The binder covered a largely hydrophobic patch on the helices of a non-specific lipid-transfer protein from an orchid (Orchidaceae). Every structure and effect reported here was computed, not measured.

Target sequence: MPRASAAAMVAIVVVATLTSPPAGEALLTCPEVIGGYFLACLLYLQSGGPIPSACCRGLTNLLAAAQATVDRRAACSCLEMAVRGATEEVLRRAGLLPDRCNLSLPFVISPSTDCSL

Starting binder sequence: EEEEEEEGEEEEEEEEIEEYKKKKLLPRFWRIFIKKEEEELKEEPSERTRKRLKKLKKELKEMQKEVKYYRKLLPGYEEEEEEEEEEA

In silico complex, binder last:
């Protein structure tokens, strides 16, 4: 399969332009959200104690990465899954994160969150 | 042979326990991700799904190696899966 053929280049351009709208595939994946952005927060949620600065930084970075609506919904779904089955204490700690990190999250970190918005 | 410094041992152990707790949390989520991809592969075989599944399994192996590494550093620490609500 020669990559350098003119037909291959044309096909790449056409695919990119035709698939731009809805971009049905989020750029954020749950492994990235959980392991790349939310990990320090998970420790805080499980153990309590002071909120690590890495947790707040991770959430800030997640919000910056989740600017497209599809990525915001993906992040929401991944975080909802991460707290599914969580104790009341864990959920209470999760509720403190927006205020304590000075962040405006577009969703609540809760197993009942509606991520379709 | 290695003397563990008495004054610094307690702080270093706490830091290692925190790392262990963080590294230990991830495998349960990766197993969920792998299961979802395996179900998708079963319903519709595709190379894209196979690549995602392979990546997830590789990442899980790396995580498990890290967990084992930290566990060896903390041989006296036990993972308490019992809730600490012994009075409840």
């Amino acid at each position: 399969m020669p990559r350098a053929s003119a037909a291959a280049m044309v096909a790449i351009v056409v695919v990119a332009t035709l698939t731009s709208p809805p971009a049905g595939e989020a750029l954020l994946t749950c492994p990235e959200v959980i392991g790349g952005y939310f990990l320090a927060c998970l420790l805080y949620l499980q153990s309590g104690g002071p909120i690590p600065s890495a947790c707040c930084r991770g959430l800030t970075n997640l919000l910056a990465a989740a600017q497209a609506t599809v990525d915001r919904r993906a992040a929401c779904s991944c975080l909802e899954m991460a707290v599914r089955g969580a104790t009341e204490e864990v959920l209470r700690r999760a509720g403190l994160l927006p205020d304590r990190c000075n962040l405006s999250l577009p969703f609540v970190i809760s197993p009942s969150t509606d991520c379709s918005l | 042979e290695e003397e563990e410094e008495e004054e610094g041992e307690e702080e270093e152990e706490e830091e290692e326990i925190e790392e262990y707790k963080k590294k230990k949390l991830l495998p349960r989520f990766w197993r969920i991700f792998i299961k979802k991809e395996e179900e998708e592969l079963k319903e519709e075989p595709s190379e894209r799904t196979r690549k995602r599944l392979k990546k997830l399994k590789k990442e899980l192996k790396e995580m498990q190696k890290e967990v084992k590494y930290y566990r060896k550093l903390l041989p006296g620490y036990e993972e308490e899966e019992e809730e600490e609500e012994e009075e409840a």

The binder's first helix supplied most of the starting interface. Glu18, Lys21, Lys22, Leu25 and Leu26 lay against the target's Leu39, Leu42 and Leu43, while Phe29, Trp30 and Phe33 mainly covered the target's Cys30, Pro31, Ile34, Met81 and Ala82. From the second helix, Leu56 touched target Pro31 and Arg48 formed a salt bridge with target Glu25. At each step a script made changes to the parent, the best binder up to that point.

Step 1 introduced Leu26Ser + Phe33Glu + Glu59Gln, and predicted affinity decreased sharply. Leu26 had touched target Leu39, Phe33 had covered target Cys30, Pro31, Ile34 and Met81, and Glu59 had no lasting contact. The variant could not be placed reliably. Polar groups at two hydrophobic contacts were a plausible cause, since burying them costs their interactions with water.

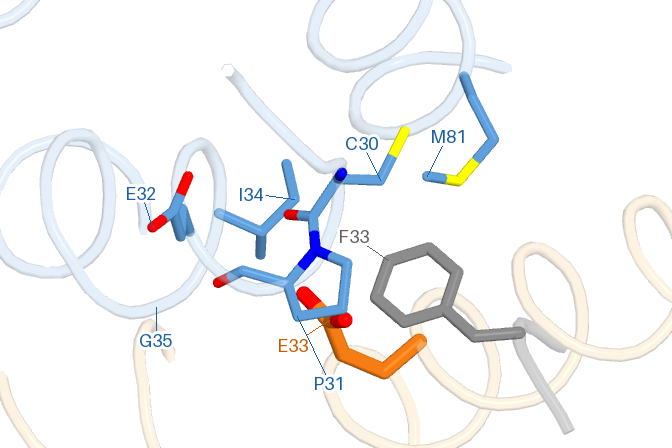
Phe33Glu overlaid on the parent's pose near target Cys30, Pro31, Ile34 and Met81, with the old side chain gray, the new one orange and target residues blue. Here and below, any dashes link polar atoms that lie close in one sampled model; the text counts only contacts that most of the models share.

In step 2, Glu18Leu + Trp30Met came out behind in the prediction. Glu18 had rested against target Leu43 and Trp30 against target Pro31, but the variant's pose was uncertain. Proline rings stack well on aromatic faces, so flexible methionine may have been a poor substitute, though neither change was tried alone.

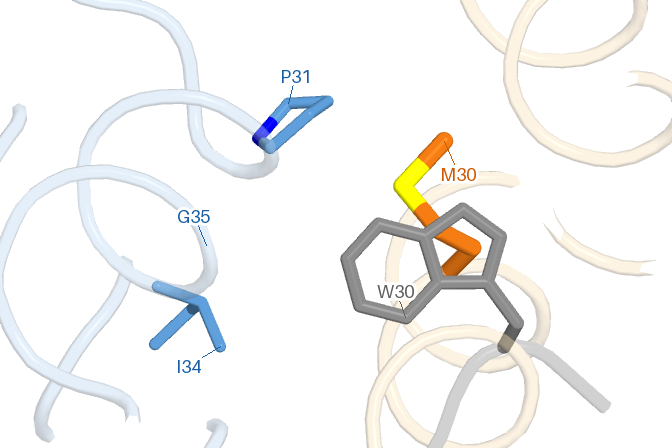
Trp30Met beside target Pro31, Ile34 and Gly35.

Lys21Leu + Leu25Tyr + Phe33Met decreased predicted affinity in step 3. The original residues had met target Leu43, Leu42 and the patch around Ile34, respectively. All the replacements had substantial nonpolar surface, yet no dependable pose emerged, suggesting that shape mattered as well as hydrophobicity.

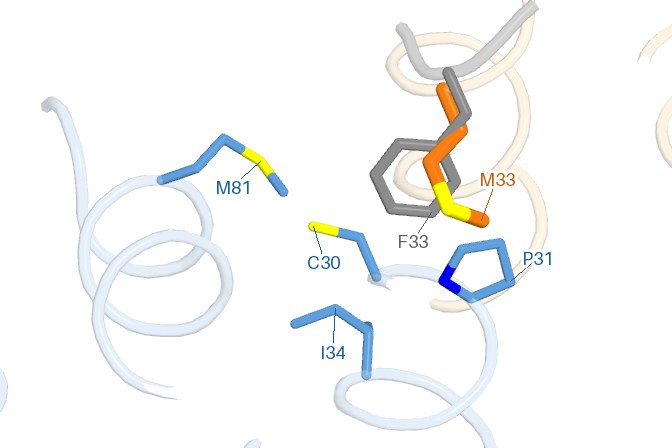
Phe33Met overlaid on the parent's pose, with target Cys30, Pro31, Ile34 and Met81.

Step 4, Glu18Ser + Phe33Ala + Leu56Glu, came out far behind in the prediction. Both Phe33 and Leu56 had touched target Pro31, and Glu18 had touched target Leu43. Removing the ring and charging the leucine's position probably weakened the packing around that proline, but the new pose was too uncertain to show it.

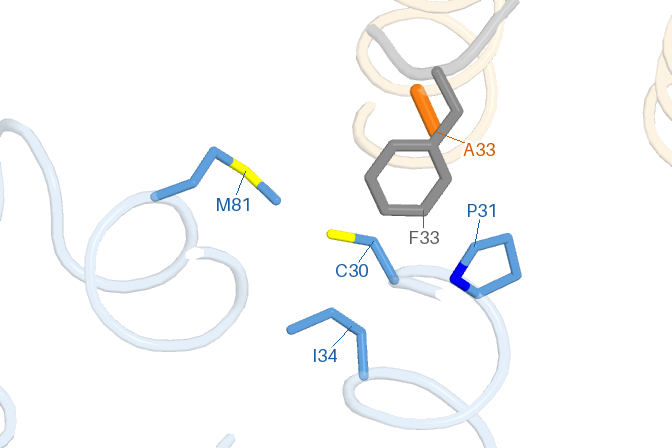
Phe33Ala overlaid on the parent's pose, with target Cys30, Pro31, Ile34 and Met81.

With Glu18Asp + Lys21Gln + Phe33Asn in step 5, predicted affinity was essentially unchanged. Positions 18 and 21 let go of target Leu43, and Asn33 retained only target Met81. The binder shifted, losing the Leu26 contact and the Arg48 salt bridge, while Leu25 reached target Leu43 and Trp30 reached target Cys30 and Met81. Tryptophan may thus have covered for the missing ring in this arrangement. The starting design remained the parent.

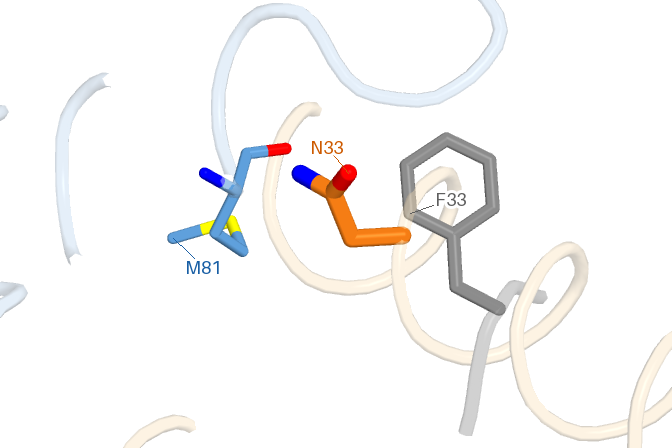
Phe33Asn near target Met81, with the parent overlaid on the new pose.

Step 6 brought Glu13Arg + Glu18Thr + Lys72Arg, and predicted affinity increased. Positions 13 and 72 stayed off the target. Thr18 only grazed target Leu43, where glutamate had made fuller contact, and binder Leu25 now reached that leucine too. Removing a charge beside a hydrophobic residue may have helped, although the credit could not be divided. This variant became the parent.

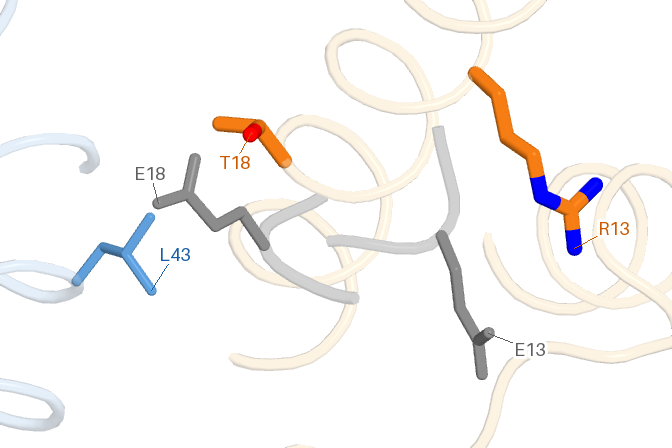
Glu18Thr and Glu13Arg, shown with target Leu43.

Met63His + Gln64Arg + Tyr77Phe came out ahead in the prediction at step 7 and was carried forward. Positions 63 and 64 lay in the second helix and position 77 in a loop. None had a lasting target contact before or after, so the contacts did not explain the gain.

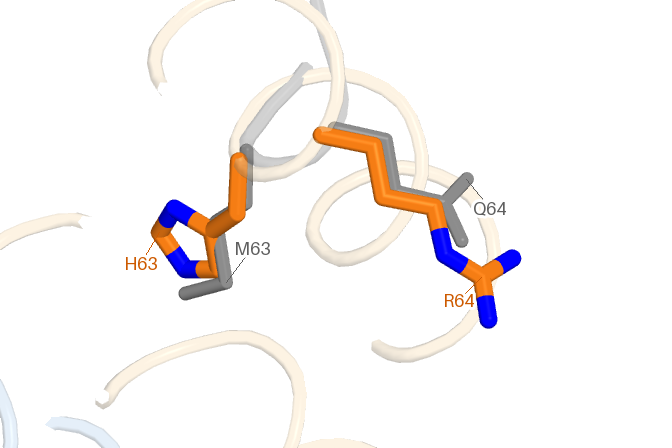
Met63His and Gln64Arg, with no target residue near enough to draw.

In step 8, Pro27Val + Gly76Asp increased predicted affinity. Neither position engaged the target in either design, but binder Leu56 recovered its contact with target Pro31, which had lapsed. Proline lacks the backbone NH needed for helical hydrogen bonding, so its removal may have regularized the first helix, though the loop change could also have contributed. Both were kept.

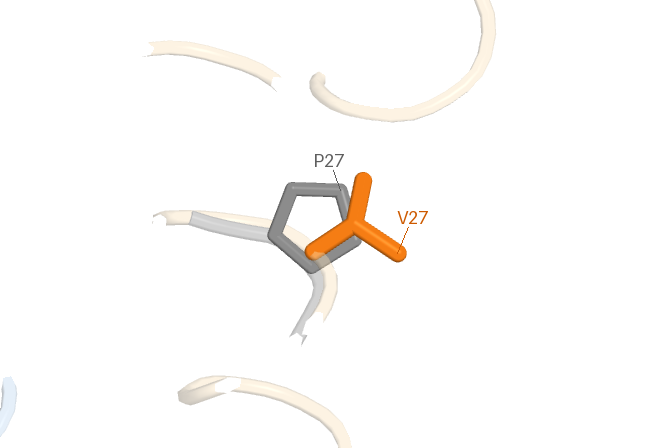
Pro27Val, with no target residue near enough to draw.

Step 9 tried Lys21Arg + Lys22Arg + Phe33Met, and predicted affinity decreased steeply. The lysines had lain against target Leu43, with Lys22 also reaching target Leu39, presumably through their hydrocarbon stems. Arginine preserved the charge with a bulkier tip, while methionine again removed the ring beside target Pro31. Without a reliable pose, the cause stayed unresolved.

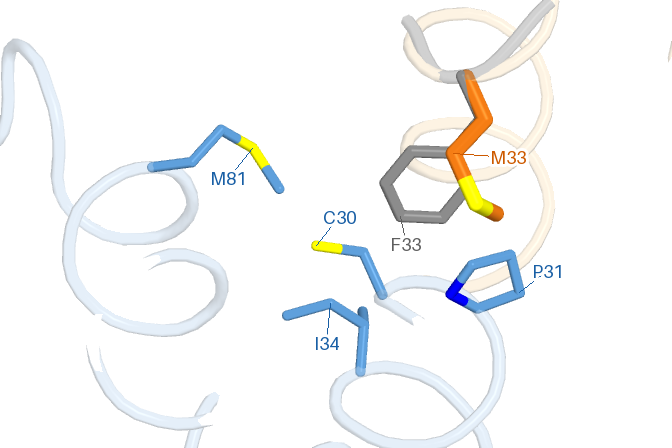
Phe33Met overlaid on the parent's pose near target Cys30, Pro31, Ile34 and Met81.

At step 10, Lys22Ala + Phe29Leu + Phe33Leu came out far behind in the prediction. Phe29 had spanned target Ile34, Leu42, Met81 and Ala82, but Leu29 missed Leu42. Likewise, Leu33 lost target Ile34 and Ala22 lost target Leu39. The binder shifted, bringing Trp30 to target Ile34 and Ile32 to target Met81, while Lys21, Leu25 and Trp30 each gave up contact elsewhere. The smaller side chains apparently could not cover the same surface.

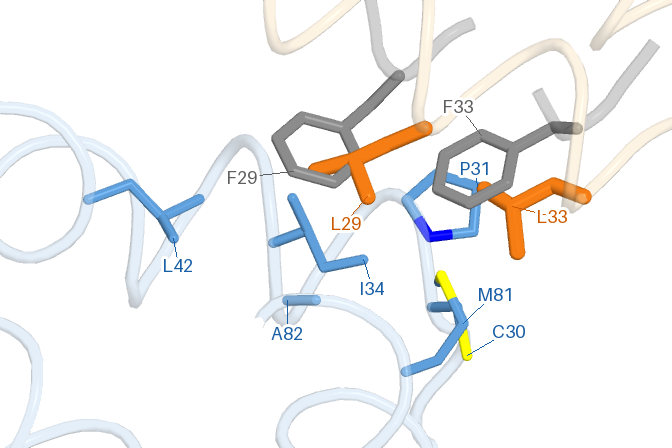
Phe33Leu and Phe29Leu among target Cys30, Pro31, Ile34, Leu42, Met81 and Ala82.

Lys21Ser + Phe29Arg + Phe33Ile, in step 11, produced a large decrease in predicted affinity. It shortened a side chain that had reached target Leu43 and removed both rings from around target Ile34 and Met81. The pose was uncertain, but a charged arginine seemed ill suited to the nonpolar site Phe29 had occupied.

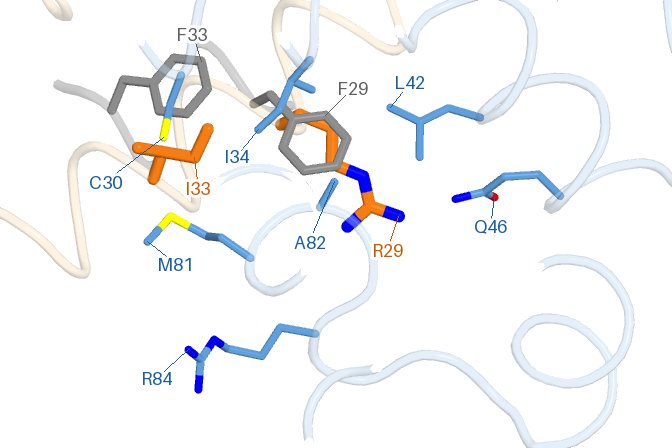
Phe29Arg and Phe33Ile near target Cys30, Ile34, Leu42, Met81 and Ala82.

Step 12, Thr18Phe + Lys21His + Phe29Met, came out behind in the prediction. Phe18 kept the contact with target Leu43, whereas His21 only brushed it. Met29 held target Ile34, Leu42 and Ala82 but lost Met81, which binder Ile32 and Lys36 now touched. Those peripheral contacts may not have compensated for a broad ring in the middle of the patch.

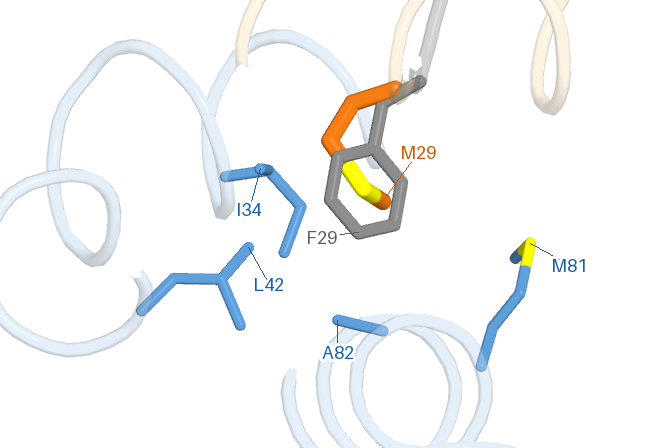
Phe29Met with target Ile34, Leu42, Met81 and Ala82.

Lys36Tyr left predicted affinity about level in step 13. Lysine had made no lasting contact, while tyrosine lay against target Met81 and hydrogen-bonded to target Arg84. An exposed hydrogen bond competes with water, which may explain why the additions brought no clear benefit. The change was not kept.

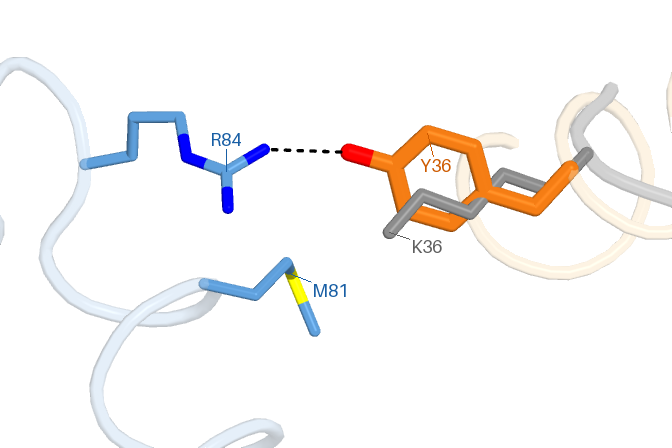
Lys36Tyr beside target Met81 and Arg84.

In step 14, Leu56Asn decreased predicted affinity sharply. Leucine had touched target Pro31, and the polar asparagine did not. The effect spread to the first helix, where Leu25 lost target Leu39 and Leu42, and Phe29 traded target Leu42 for Cys30. Because the change stood alone, it suggested that a nonpolar residue here helped seat the whole binder, consistent with the earlier variant carrying Leu56Glu.

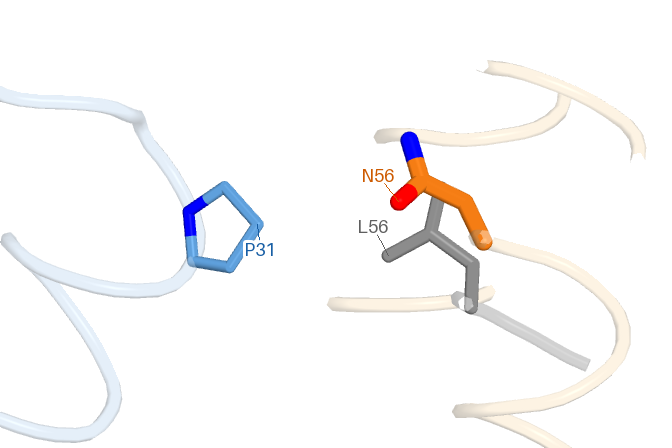
Leu56Asn beside target Pro31.

Leu25Ile came out ahead in the prediction at step 15. Isoleucine kept leucine's contacts with target Leu39, Leu42 and Leu43 and also reached target Gln46. The two side chains are alike in size and hydrophobicity, so branching closer to the backbone probably gave a better fit. This variant became the parent.

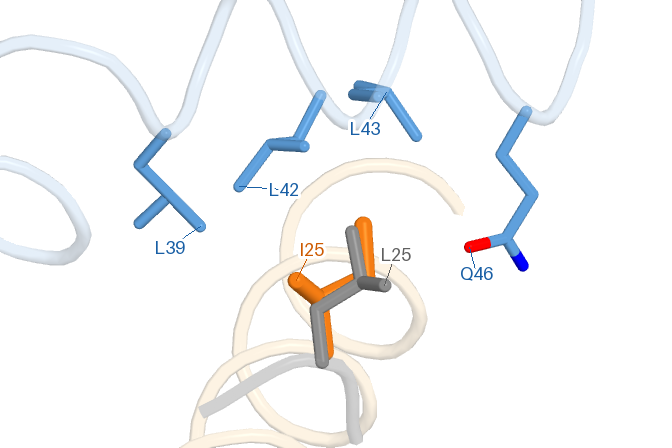
Leu25Ile with target Leu39, Leu42, Leu43 and Gln46.

Step 16 made Lys35Arg + Glu40Arg, with no appreciable change in predicted affinity. Neither first-helix position held a target contact before or after. Binder Lys36 came near the similarly charged target Arg84, at no evident net cost, and the parent was retained.

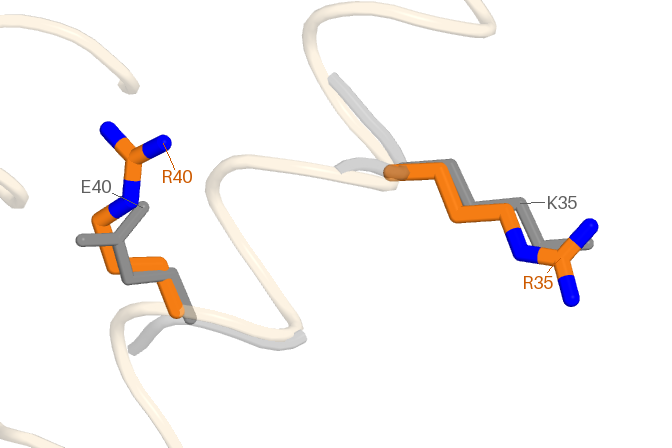
Lys35Arg and Glu40Arg, with no target residue near enough to draw.

With Ile25Thr + Phe29Leu in step 17, predicted affinity decreased greatly. Thr25 touched and hydrogen-bonded to target Gln46 but left target Leu39, Leu42 and Leu43, and Leu29 kept only target Ala82. Binder Lys21 and Trp30 also lost target Leu43 and Gly35, respectively. The polar bond apparently could not repay so much lost hydrophobic packing.

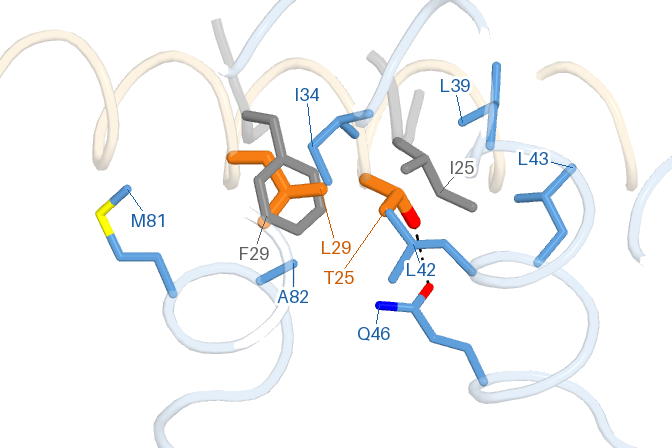
Phe29Leu and Ile25Thr with target Ile34, Leu39, Leu42, Leu43, Gln46, Met81 and Ala82.

Step 18, Lys22Val + Phe29Leu + Arg52Glu, came out behind in the prediction. In a shifted pose, Val22 kept target Leu43 and exchanged Leu39 for Leu42 and Gln46, Leu29 lost target Leu42, and the previously uninvolved position 52 grazed target Pro31. Thr18 gained target Ser47 and Trp30 gained target Ile34, but Lys21 left target Leu43 and Ile25 left target Leu39 and Leu42. Poorer central packing seemed to outweigh the new contacts.

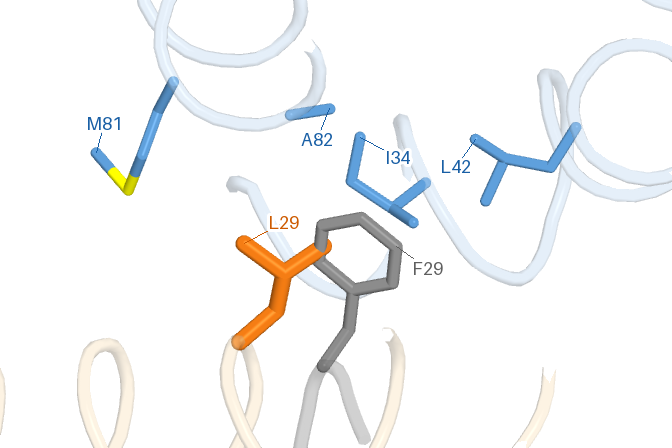
Phe29Leu with target Ile34, Leu42, Met81 and Ala82.

Ile25Thr + Ile32Met came out far behind in the prediction at step 19. Met32 settled against target Met81, which isoleucine had only skimmed, but Thr25 retained just target Leu39, and both Thr18 and Lys21 lost target Leu43. Threonine branches as isoleucine does but is smaller and polar, so branching alone appeared insufficient among the target's leucines.

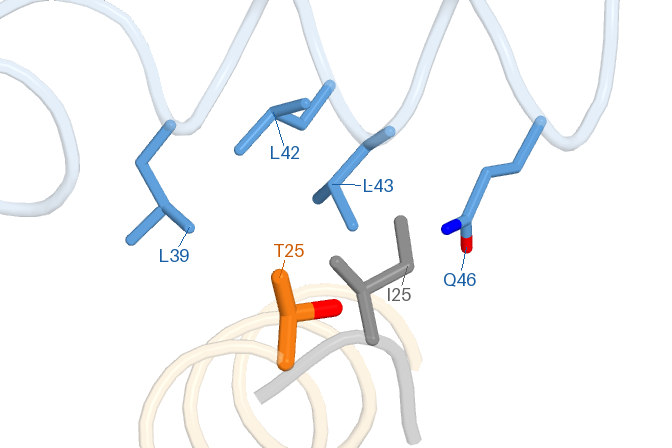
Ile25Thr with target Leu39, Leu42, Leu43 and Gln46.

The best design overall came from step 15 and carried Glu13Arg + Glu18Thr + Leu25Ile + Pro27Val + Met63His + Gln64Arg + Lys72Arg + Gly76Asp + Tyr77Phe. Its predicted affinity was far above that of the start, and its interface was modelled with confidence.

Final binder sequence: EEEEEEEGEEEEREEEITEYKKKKILVRFWRIFIKKEEEELKEEPSERTRKRLKKLKKELKEHRKEVKYYRRLLPDFEEEEEEEEEEA

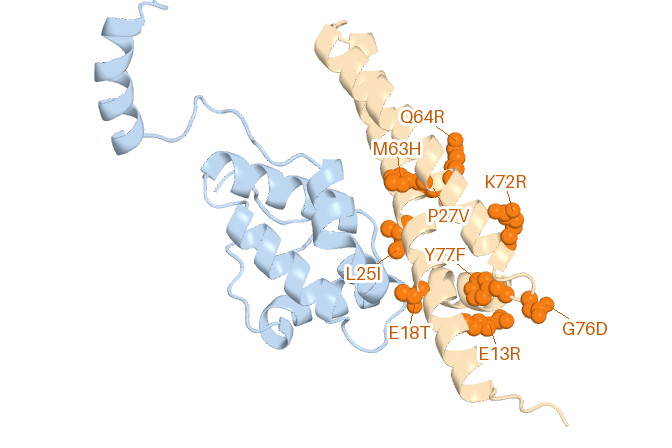
The final complex, with the target pale blue, the binder pale orange and side chains that differ from the start as orange spheres.

The predictions favored a continuous hydrophobic face on the binder's first helix, supported from the second. The clearest preferences, each from a single change, were isoleucine over leucine at position 25, against target Leu39, Leu42, Leu43 and Gln46, and leucine over asparagine at position 56, against target Pro31. Aromatic rings appeared to suit Phe29, over target Ile34, Leu42, Met81 and Ala82, Trp30, over target Pro31 and Gly35, and Phe33, over target Cys30, Pro31, Ile34 and Met81. These rings were only replaced alongside other changes, and one shifted variant tolerated Asn33.

Around that core, the best design had a small, uncharged Thr18 and the long Lys21 and Lys22 beside target Leu43, Lys22 and Leu26 against target Leu39, and Arg28 hydrogen-bonded to target Gln46. Some predicted gains came from changes away from the interface, one set of which removed a helical proline. The predictions argued against polar side chains at positions 25 and 56, against smaller or charged replacements for Phe29, and against giving up central packing for extra contacts at the rim.